# Mutating a minibinder against a Tim8-like protein

The target was the mitochondrial import inner membrane translocase subunit Tim8-like protein from Tenebrionidae.

Target sequence: MSEENSVKQLQDILVAEREIAEIAEQIHEFNELCWDKCVYNVGKKLDSKTETCLTNCVNRFIDVSFLITNRFAQLLEKRINNV

Starting minibinder: HISFAELLALLPLVVSAMREAGASPEAIKRMLEILIEIMEEVEEEYEEEYEELDEDDPDREAGLDAVRRHARTFMRVARALIAEQ

Backbone model:
């Protein structure tokens, strides 16, 4: 009985670790995209143009995270309520 | 409010809850496919908005890339769960 709860807790931890890994992969992939788009002078110090480009790229990522999540929730509620 | 990270984390929790309720693997796959369809609609909606920006607007390509990355990550997680059913 208590062993079943321990197995469930371990399973929940493994699922959470998998999702954390997916999020970390998304962050790494997006950081590489922003870097590739904005940084073209390898070996040079980052200038203000490059910092502005990186800042814009990251800010769009953050903005989209909120927009997509909120819209997904709205459309999901619409599907549920149209049953 | 939930974050995108919390949204991704809900996918395996929904699967787990459906299994506990006795849902068949096919019912779980169907639910995940519906969630993918919803994300495809969200992706398409925002792609259209960003594509309407001027070609030289810095938000256009950055926004398109961001939308596509979020949708790709969500669908990758959902499709992995489908394959496990």
């Amino acid at each position: 009985m208590s062993e079943e709860n321990s197995v469930k807790q371990l399973q929940d931890i493994l699922v959470a670790e998998r999702e954390i890994a997916e999020i970390a992969e998304q962050i790494h992939e997006f950081n590489e995209l922003c870097w590739d788009k904005c940084v073209y002078n390898v070996g040079k110090k980052l200038d203000s143009k490059t910092e502005t480009c990186l800042t814009n790229c990251v800010n769009r990522f953050i903005d989209v995270s909120f927009l997509i999540t909120n819209r997904f929730a709205q459309l999901l509620e619409k599907r549920i309520n149209n049953v | 409010h939930i974050s995108f990270a919390e949204l991704l984390a809900l996918l395996p929790l929904v699967v787990s809850a459906m299994r506990e309720a006795g849902a068949s693997p096919e019912a779980i796959k169907r639910m995940l496919e519906i969630l993918i369809e919803i994300m495809e609609e969200v992706e398409e909606e925002y792609e259209e908005e960003y594509e309407e920006l001027d070609e030289d607007d810095p938000d256009r390509e950055a926004g398109l890339d961001a939308v596509r990355r979020h949708a790709r990550t969500f669908m990758r997680v959902a499709r992995a769960l489908i394959a496990e059913q």

All structures and binding effects described here came from computation, and none was measured.

## 1. L8->S and F74->L

Introduced into the starting binder, L8->S and F74->L were predicted to be a large setback for binding. In helix 1, L8 had grazed target E19 and I23, while serine made no lasting contact. In helix 3, leucine still lay against target F72, as F74 had. The binder shifted, and its I2 and L7 left target T69. Both mutations removed hydrophobic bulk, which may have supported the original pose. The starting design remained the parent sequence.

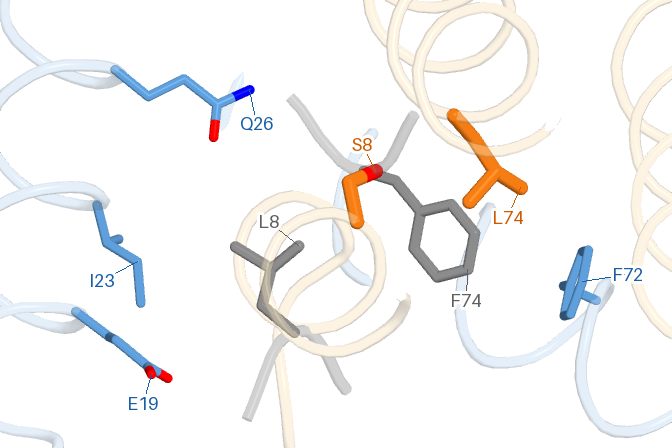
Binder mutations F74->L and L8->S with target E19, I23, Q26 and F72, showing old side chains in gray, new ones in orange and target residues in blue. Dashes in these pictures mark polar contacts in a single prediction; the description keeps to bonds found in a majority of the models.

## 2. I2->T and E37->D

With I2->T and E37->D, the complex was expected to be about as stable as before. Threonine, branched like isoleucine, preserved the contact between the binder's opening loop and target T69. In helix 2, the shorter aspartate gave up the salt bridge E37 had made with target R79, suggesting that this bridge was dispensable. Neither mutation was kept.

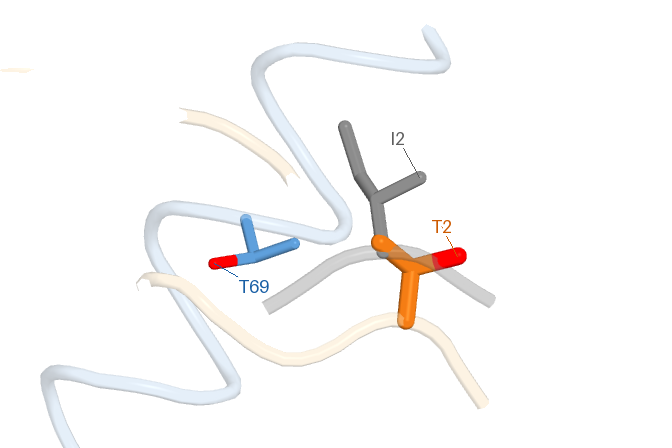
Binder mutation I2->T beside target T69.

## 3. I2->G and M39->F

Within the binder, I2->G and M39->F did not appreciably alter the predicted affinity. Glycine, lacking a side chain, only brushed target F66 and T69. Phenylalanine in helix 2 took over methionine's contacts with target I68 and F72, although binder F4 lost touch with I68. Both positions seemed tolerant, and the parent sequence stayed unchanged.

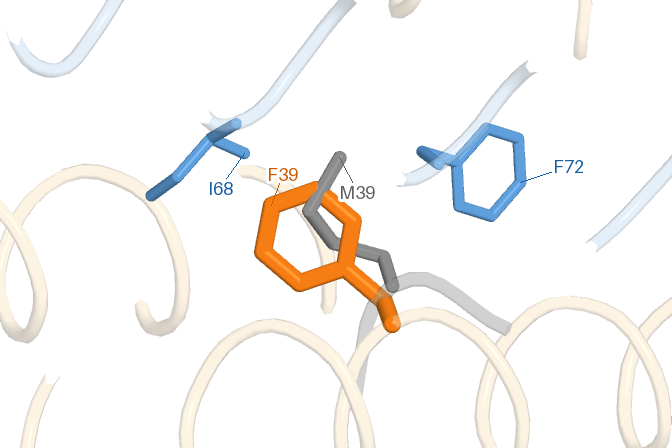
Binder mutation M39->F with target I68 and F72.

## 4. S3->Q, A5->Q, E41->F and V42->W

Together, S3->Q, A5->Q, E41->F and V42->W dealt predicted binding a severe blow, and the design could not be placed reliably on the target. In the parent sequence, S3 had skimmed target T69, A5 had rested on target I23, and E41 had paired with target R79. Binder V42 had nestled among target I68, R71 and F72, where tryptophan plausibly lacked room. With every side chain enlarged at once, however, the cause remained uncertain. All four mutations were discarded.

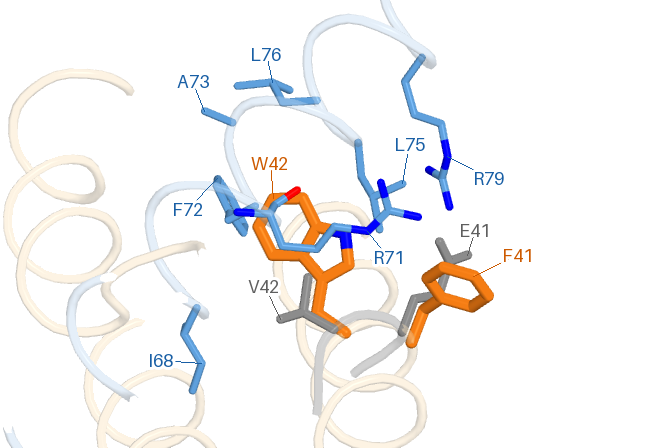
Binder mutations V42->W and E41->F, laid onto the parent's pose, with target I68, R71, F72, L75 and R79.

## 5. F4->H and E37->I

Once the binder acquired F4->H and E37->I, the modelled complex was far less stable, with no trustworthy pose. The ring of F4 in helix 1 had lain against target Q26 and I68, and its backbone had hydrogen-bonded to target T69. Binder E37 had paired with target R79. Since design 2 tolerated losing that bridge, the more polar histidine was the likelier culprit, though isoleucine could have done harm of its own. Neither was retained.

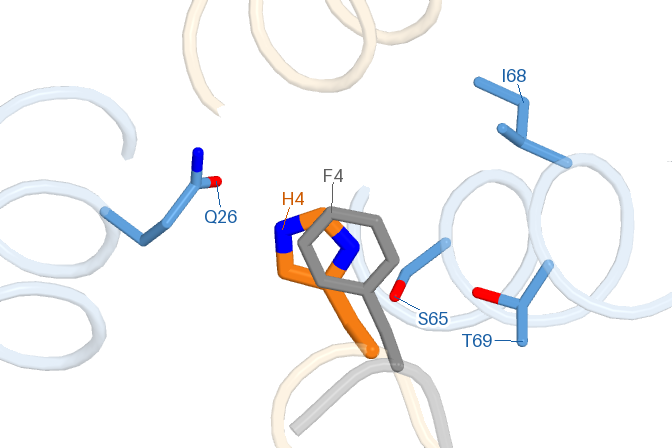
Binder mutation F4->H with target Q26, S65, I68 and T69.

## 6. E20->Q and E61->Q

The E20->Q and E61->Q changes left the computed affinity essentially where it was. Binder E20 in helix 1 lost a faint contact with target K8, and position 61 in helix 3 remained at the fringe of target K37. Neither glutamate had formed a salt bridge, which probably explained why removing their charges mattered little. The parent sequence stood.

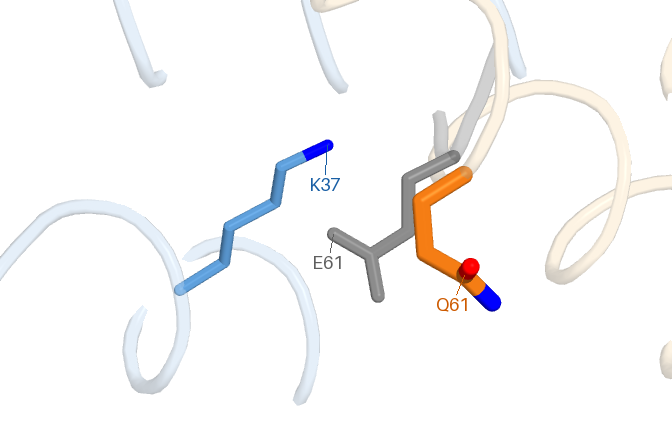
Binder mutation E61->Q near target K37.

## 7. D57->S and R69->L

Introduced together, D57->S and R69->L were a predicted improvement for binding. Binder position 57, in a loop, had no persistent target contact before or after. In helix 3, R69 had lain against target E29 and F30 and formed a salt bridge with E29. Leucine gave up the bridge but kept both packing partners and added target Q26. A nonpolar side chain may have suited the aromatic F30 better, although the serine could have helped indirectly. This design became the parent sequence.

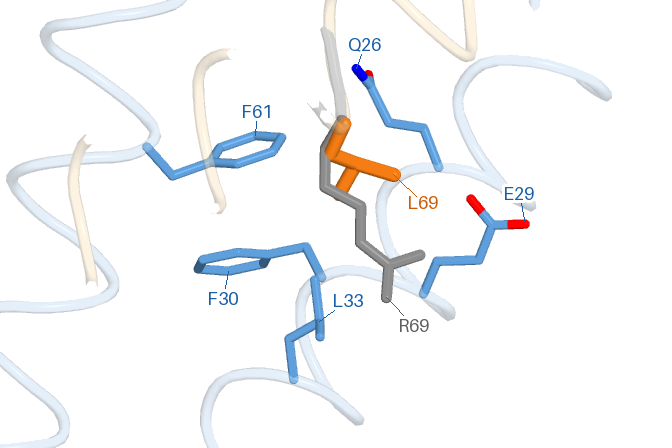
Binder mutation R69->L with target Q26, E29, F30, L33 and F61.

## 8. S3->T and Y46->F

With S3->T and Y46->F, the complex was predicted to be roughly as stable as its parent. Binder position 3 stayed at the edge of target T69. In helix 2, phenylalanine kept tyrosine's contacts with target L67 and R71 and also reached I68, while binder F4 lost target Q26. The tyrosine hydroxyl appeared unnecessary, but neither mutation was adopted.

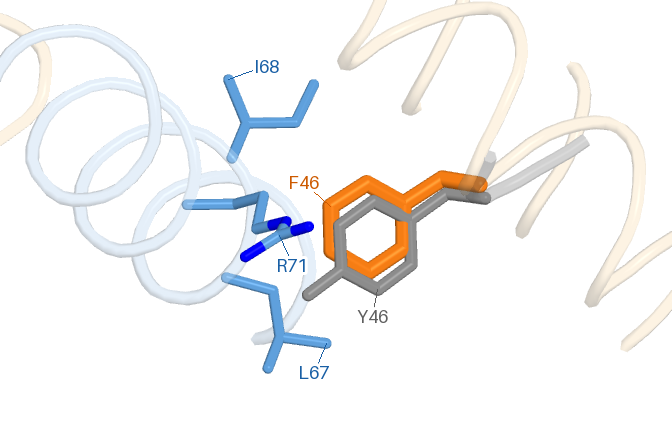
Binder mutation Y46->F with target L67, I68 and R71.

## 9. E41->Q and E84->D

Within the binder, E41->Q and E84->D increased the predicted affinity. In this parent sequence, E41 had only grazed target L75 and R79, whereas glutamine settled against L75, perhaps because a neutral amide sits more easily beside leucine. At the end of helix 3, aspartate preserved the salt bridge to target R18 with a shorter side chain. Binder A80 also came against R18, and binder I34 against target R79, though some packing was lost elsewhere. Both mutations entered the parent sequence.

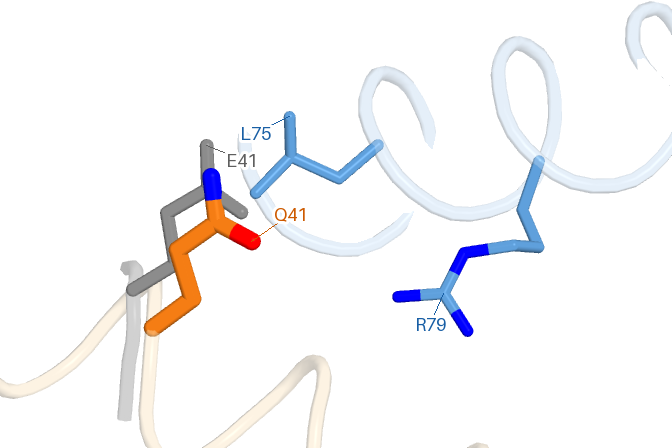
Binder mutation E41->Q with target L75 and R79.

## 10. S3->Y and H70->S

In this binder, S3->Y and H70->S amounted to a major predicted setback. Tyrosine, like the serine it replaced, hardly engaged target T69. In helix 3, H70 had fitted among target F61, V64, S65 and I68, but serine made only glancing contacts with target Q26, S65 and I68. Binder Y50 and V67 also lost target V64. Leaving this largely hydrophobic patch unfilled was the probable cause, and the design was dropped.

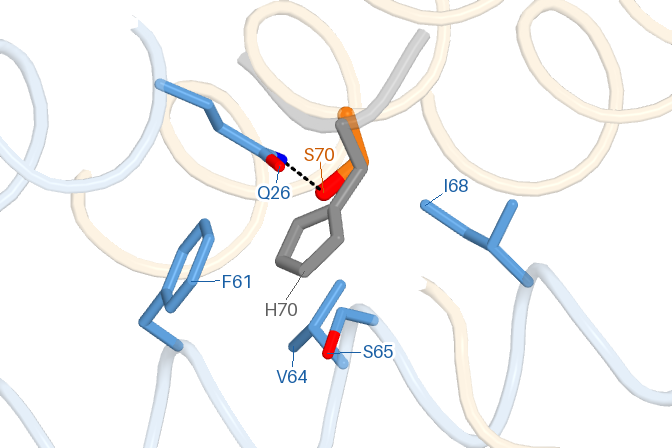
Binder mutation H70->S with target Q26, F61, V64, S65 and I68.

## 11. A80->L and D84->Q

When the binder took on A80->L and D84->Q, the computed complex became less stable. Both helix 3 positions let go of target R18: the bulkier leucine lay against target E22 instead, and the uncharged glutamine merely brushed target V15. A small residue and an acid seemed a better match for that arginine, so the parent sequence kept them.

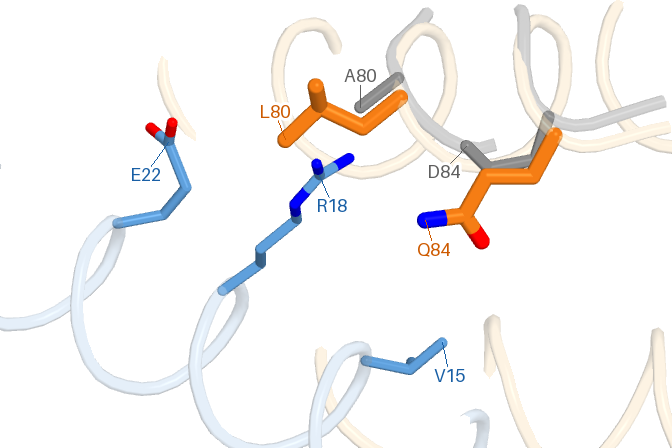
Binder mutations A80->L and D84->Q with target V15, R18 and E22.

## 12. P12->N and M39->F

The P12->N and M39->F changes decreased the predicted affinity. In helix 1, P12 had touched target V15 and E19, but asparagine kept only V15. Binder V77 lost E19 too, and binder A80 lost target R18. Phenylalanine again preserved the contacts with target I68 and F72. Its earlier tolerance in design 3 pointed toward the loss of proline's compact, nonpolar ring as the cause. Neither mutation was carried forward.

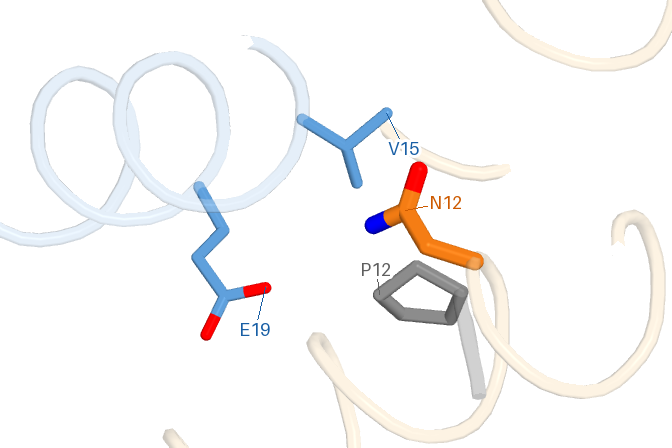
Binder mutation P12->N with target V15 and E19.

## 13. A62->S and D84->E

Introduced into the parent sequence, A62->S and D84->E were a setback for modelled binding. In helix 3, serine touched target R60 just as alanine had, and glutamate still paired with target R18, so their own contacts did not explain the result. Elsewhere, binder E61 lost a salt bridge it had by then formed with target K37, and binder A80 left R18. That last loss mirrored design 9, hinting that the shorter aspartate held the helix closer. Both mutations were set aside.

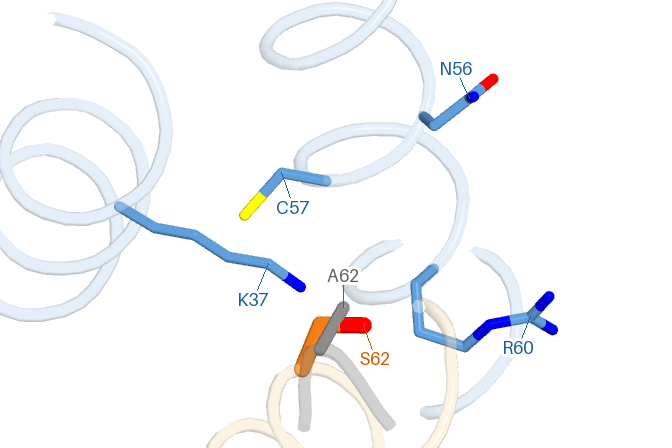
Binder mutation A62->S with target K37, N56, C57 and R60.

## 14. L11->K and L69->V

With L11->K and L69->V, the complex was expected to be much less stable. Binder L11 in helix 1 had not steadily touched the target. Lysine formed a salt bridge with target E22, but binder R76 lost its own bridge to that residue. The shorter valine kept target Q26 and E29 yet no longer reached F30. Competition for E22 or poorer coverage of F30 could each have been responsible. The parent sequence was retained.

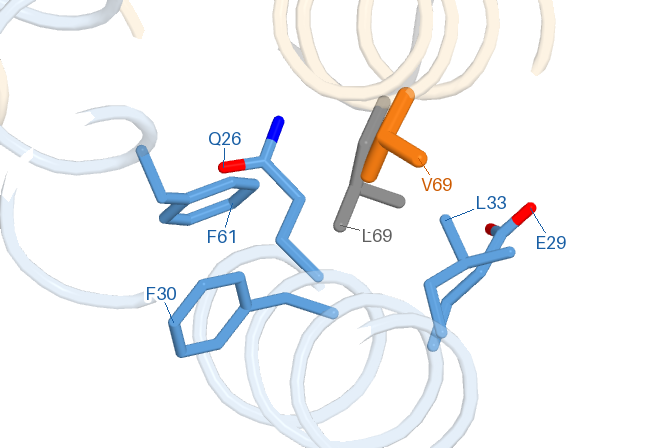
Binder mutation L69->V with target Q26, E29, F30, L33 and F61.

## 15. E43->Q, P58->Q, A62->D and R72->K

Within the binder, E43->Q, P58->Q, A62->D and R72->K raised the computed affinity. Position 43 in helix 2 stayed clear of the target. In helix 3, P58 had only skimmed target N56, whereas glutamine hydrogen-bonded to N56 and to the backbone of target C53. Aspartate at 62 kept alanine's contact with target R60, added C57 and formed a salt bridge with K37, which binder E61 relinquished. Lysine at 72 turned a faint contact with target E29 into a salt bridge. These matched polar pairs plausibly drove the gain, though none was tested alone. All four mutations joined the parent sequence.

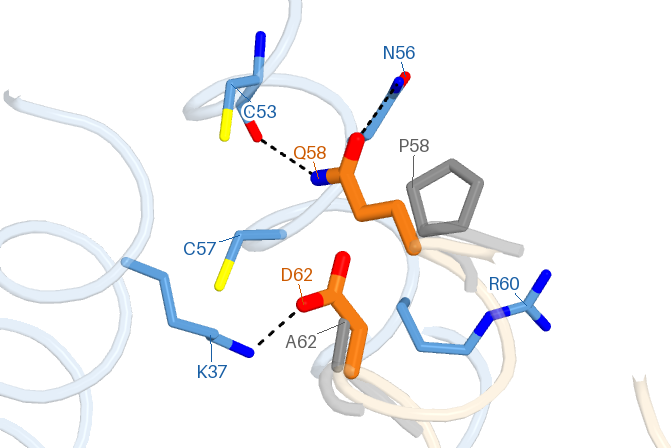
Binder mutations A62->D and P58->Q with target K37, C53, N56, C57 and R60.

## 16. L8->R and L69->F

Added to this binder, L8->R and L69->F were predicted to set binding back sharply. Binder L8 had rested on target I23, but arginine paired with target E29 instead, and binder A9 and P12 lost their hold on target E19. Phenylalanine kept leucine's contacts with target E29, F30 and F61 while exchanging Q26 for L33. As in design 1, replacing L8 with a polar residue may have unsettled helix 1, although the larger ring could also have contributed. Neither mutation was kept.

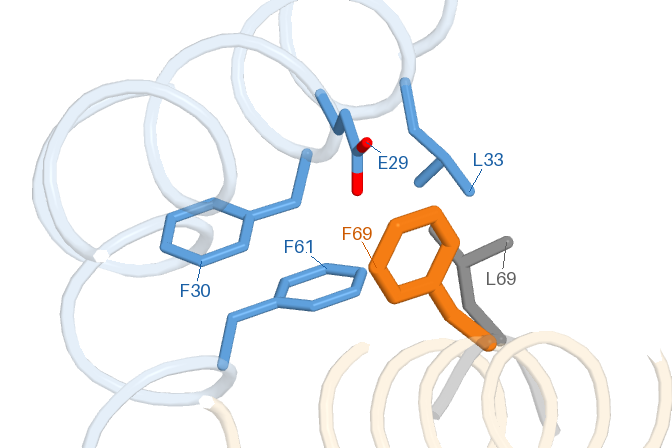
Binder mutation L69->F, with the old binder laid onto the new pose, beside target E29, F30, L33 and F61.

## 17. A9->L, I34->L, M39->S and Q41->R

Given A9->L, I34->L, M39->S and Q41->R, the modelled complex was about as stable as before. Binder position 9 kept its hydrogen bond to target E19, which used the backbone. In helix 2, leucine at 34 still touched target R79, and arginine at 41 still lay against target L75. Serine at 39 lost target I68 but retained F72. With most contacts preserved, these positions appeared forgiving. The parent sequence did not change.

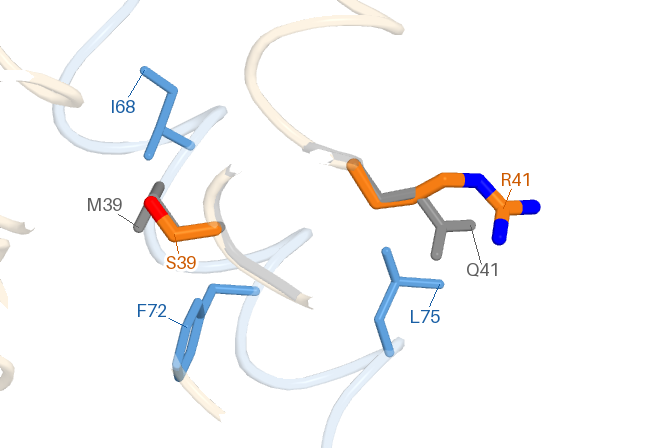
Binder mutations M39->S and Q41->R with target I68, F72 and L75.

## The resulting binder

Design 15 was the best overall, with a confidently modelled interface and far better predicted binding than the start. It carried E41->Q, E43->Q, D57->S, P58->Q, A62->D, R69->L, R72->K and E84->D.

Final sequence: HISFAELLALLPLVVSAMREAGASPEAIKRMLEILIEIMEQVQEEYEEEYEELDEDSQDREDGLDAVRLHAKTFMRVARALIADQ

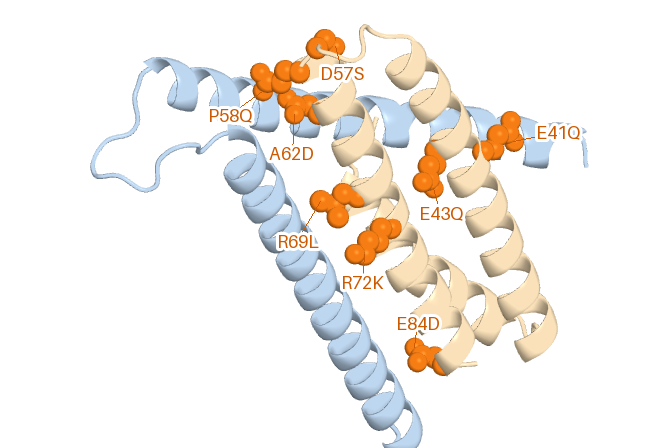
The final complex, with the target in pale blue, the binder in pale orange and side chains that differ from the start as orange spheres.

## What this target wants from a binder

The predictions favored close coverage of the target's hydrophobic helical surface, from F61 and V64 through I68 and F72 to L76. Binder L7, L35, I38, V42, F74 and the rings of Y46 and H70 provided it. Leucine at binder position 69 suited target F30, while binder L8 and P12 supplied nonpolar contacts with target I23 and V15. Position 4 appeared to prefer phenylalanine.

Around that surface, the predictions favored complementary polar groups on the binder: glutamine at 58 for target C53 and N56, aspartate at 62 for K37, basic residues at 72 and 76 for E29 and E22, and alanine at 80 with aspartate at 84 for R18. Uncharged glutamine at 41 fitted beside target L75. Binder positions 2 and 39 tolerated varied side chains.

Because mutations came in groups, the warnings are inferences. The predictions argued against polar replacements at binder positions 4, 8 and 12, shrinking H70, enlarging V42 or A80, and resizing L69. They also disfavored new salt bridges that came at the expense of established contacts.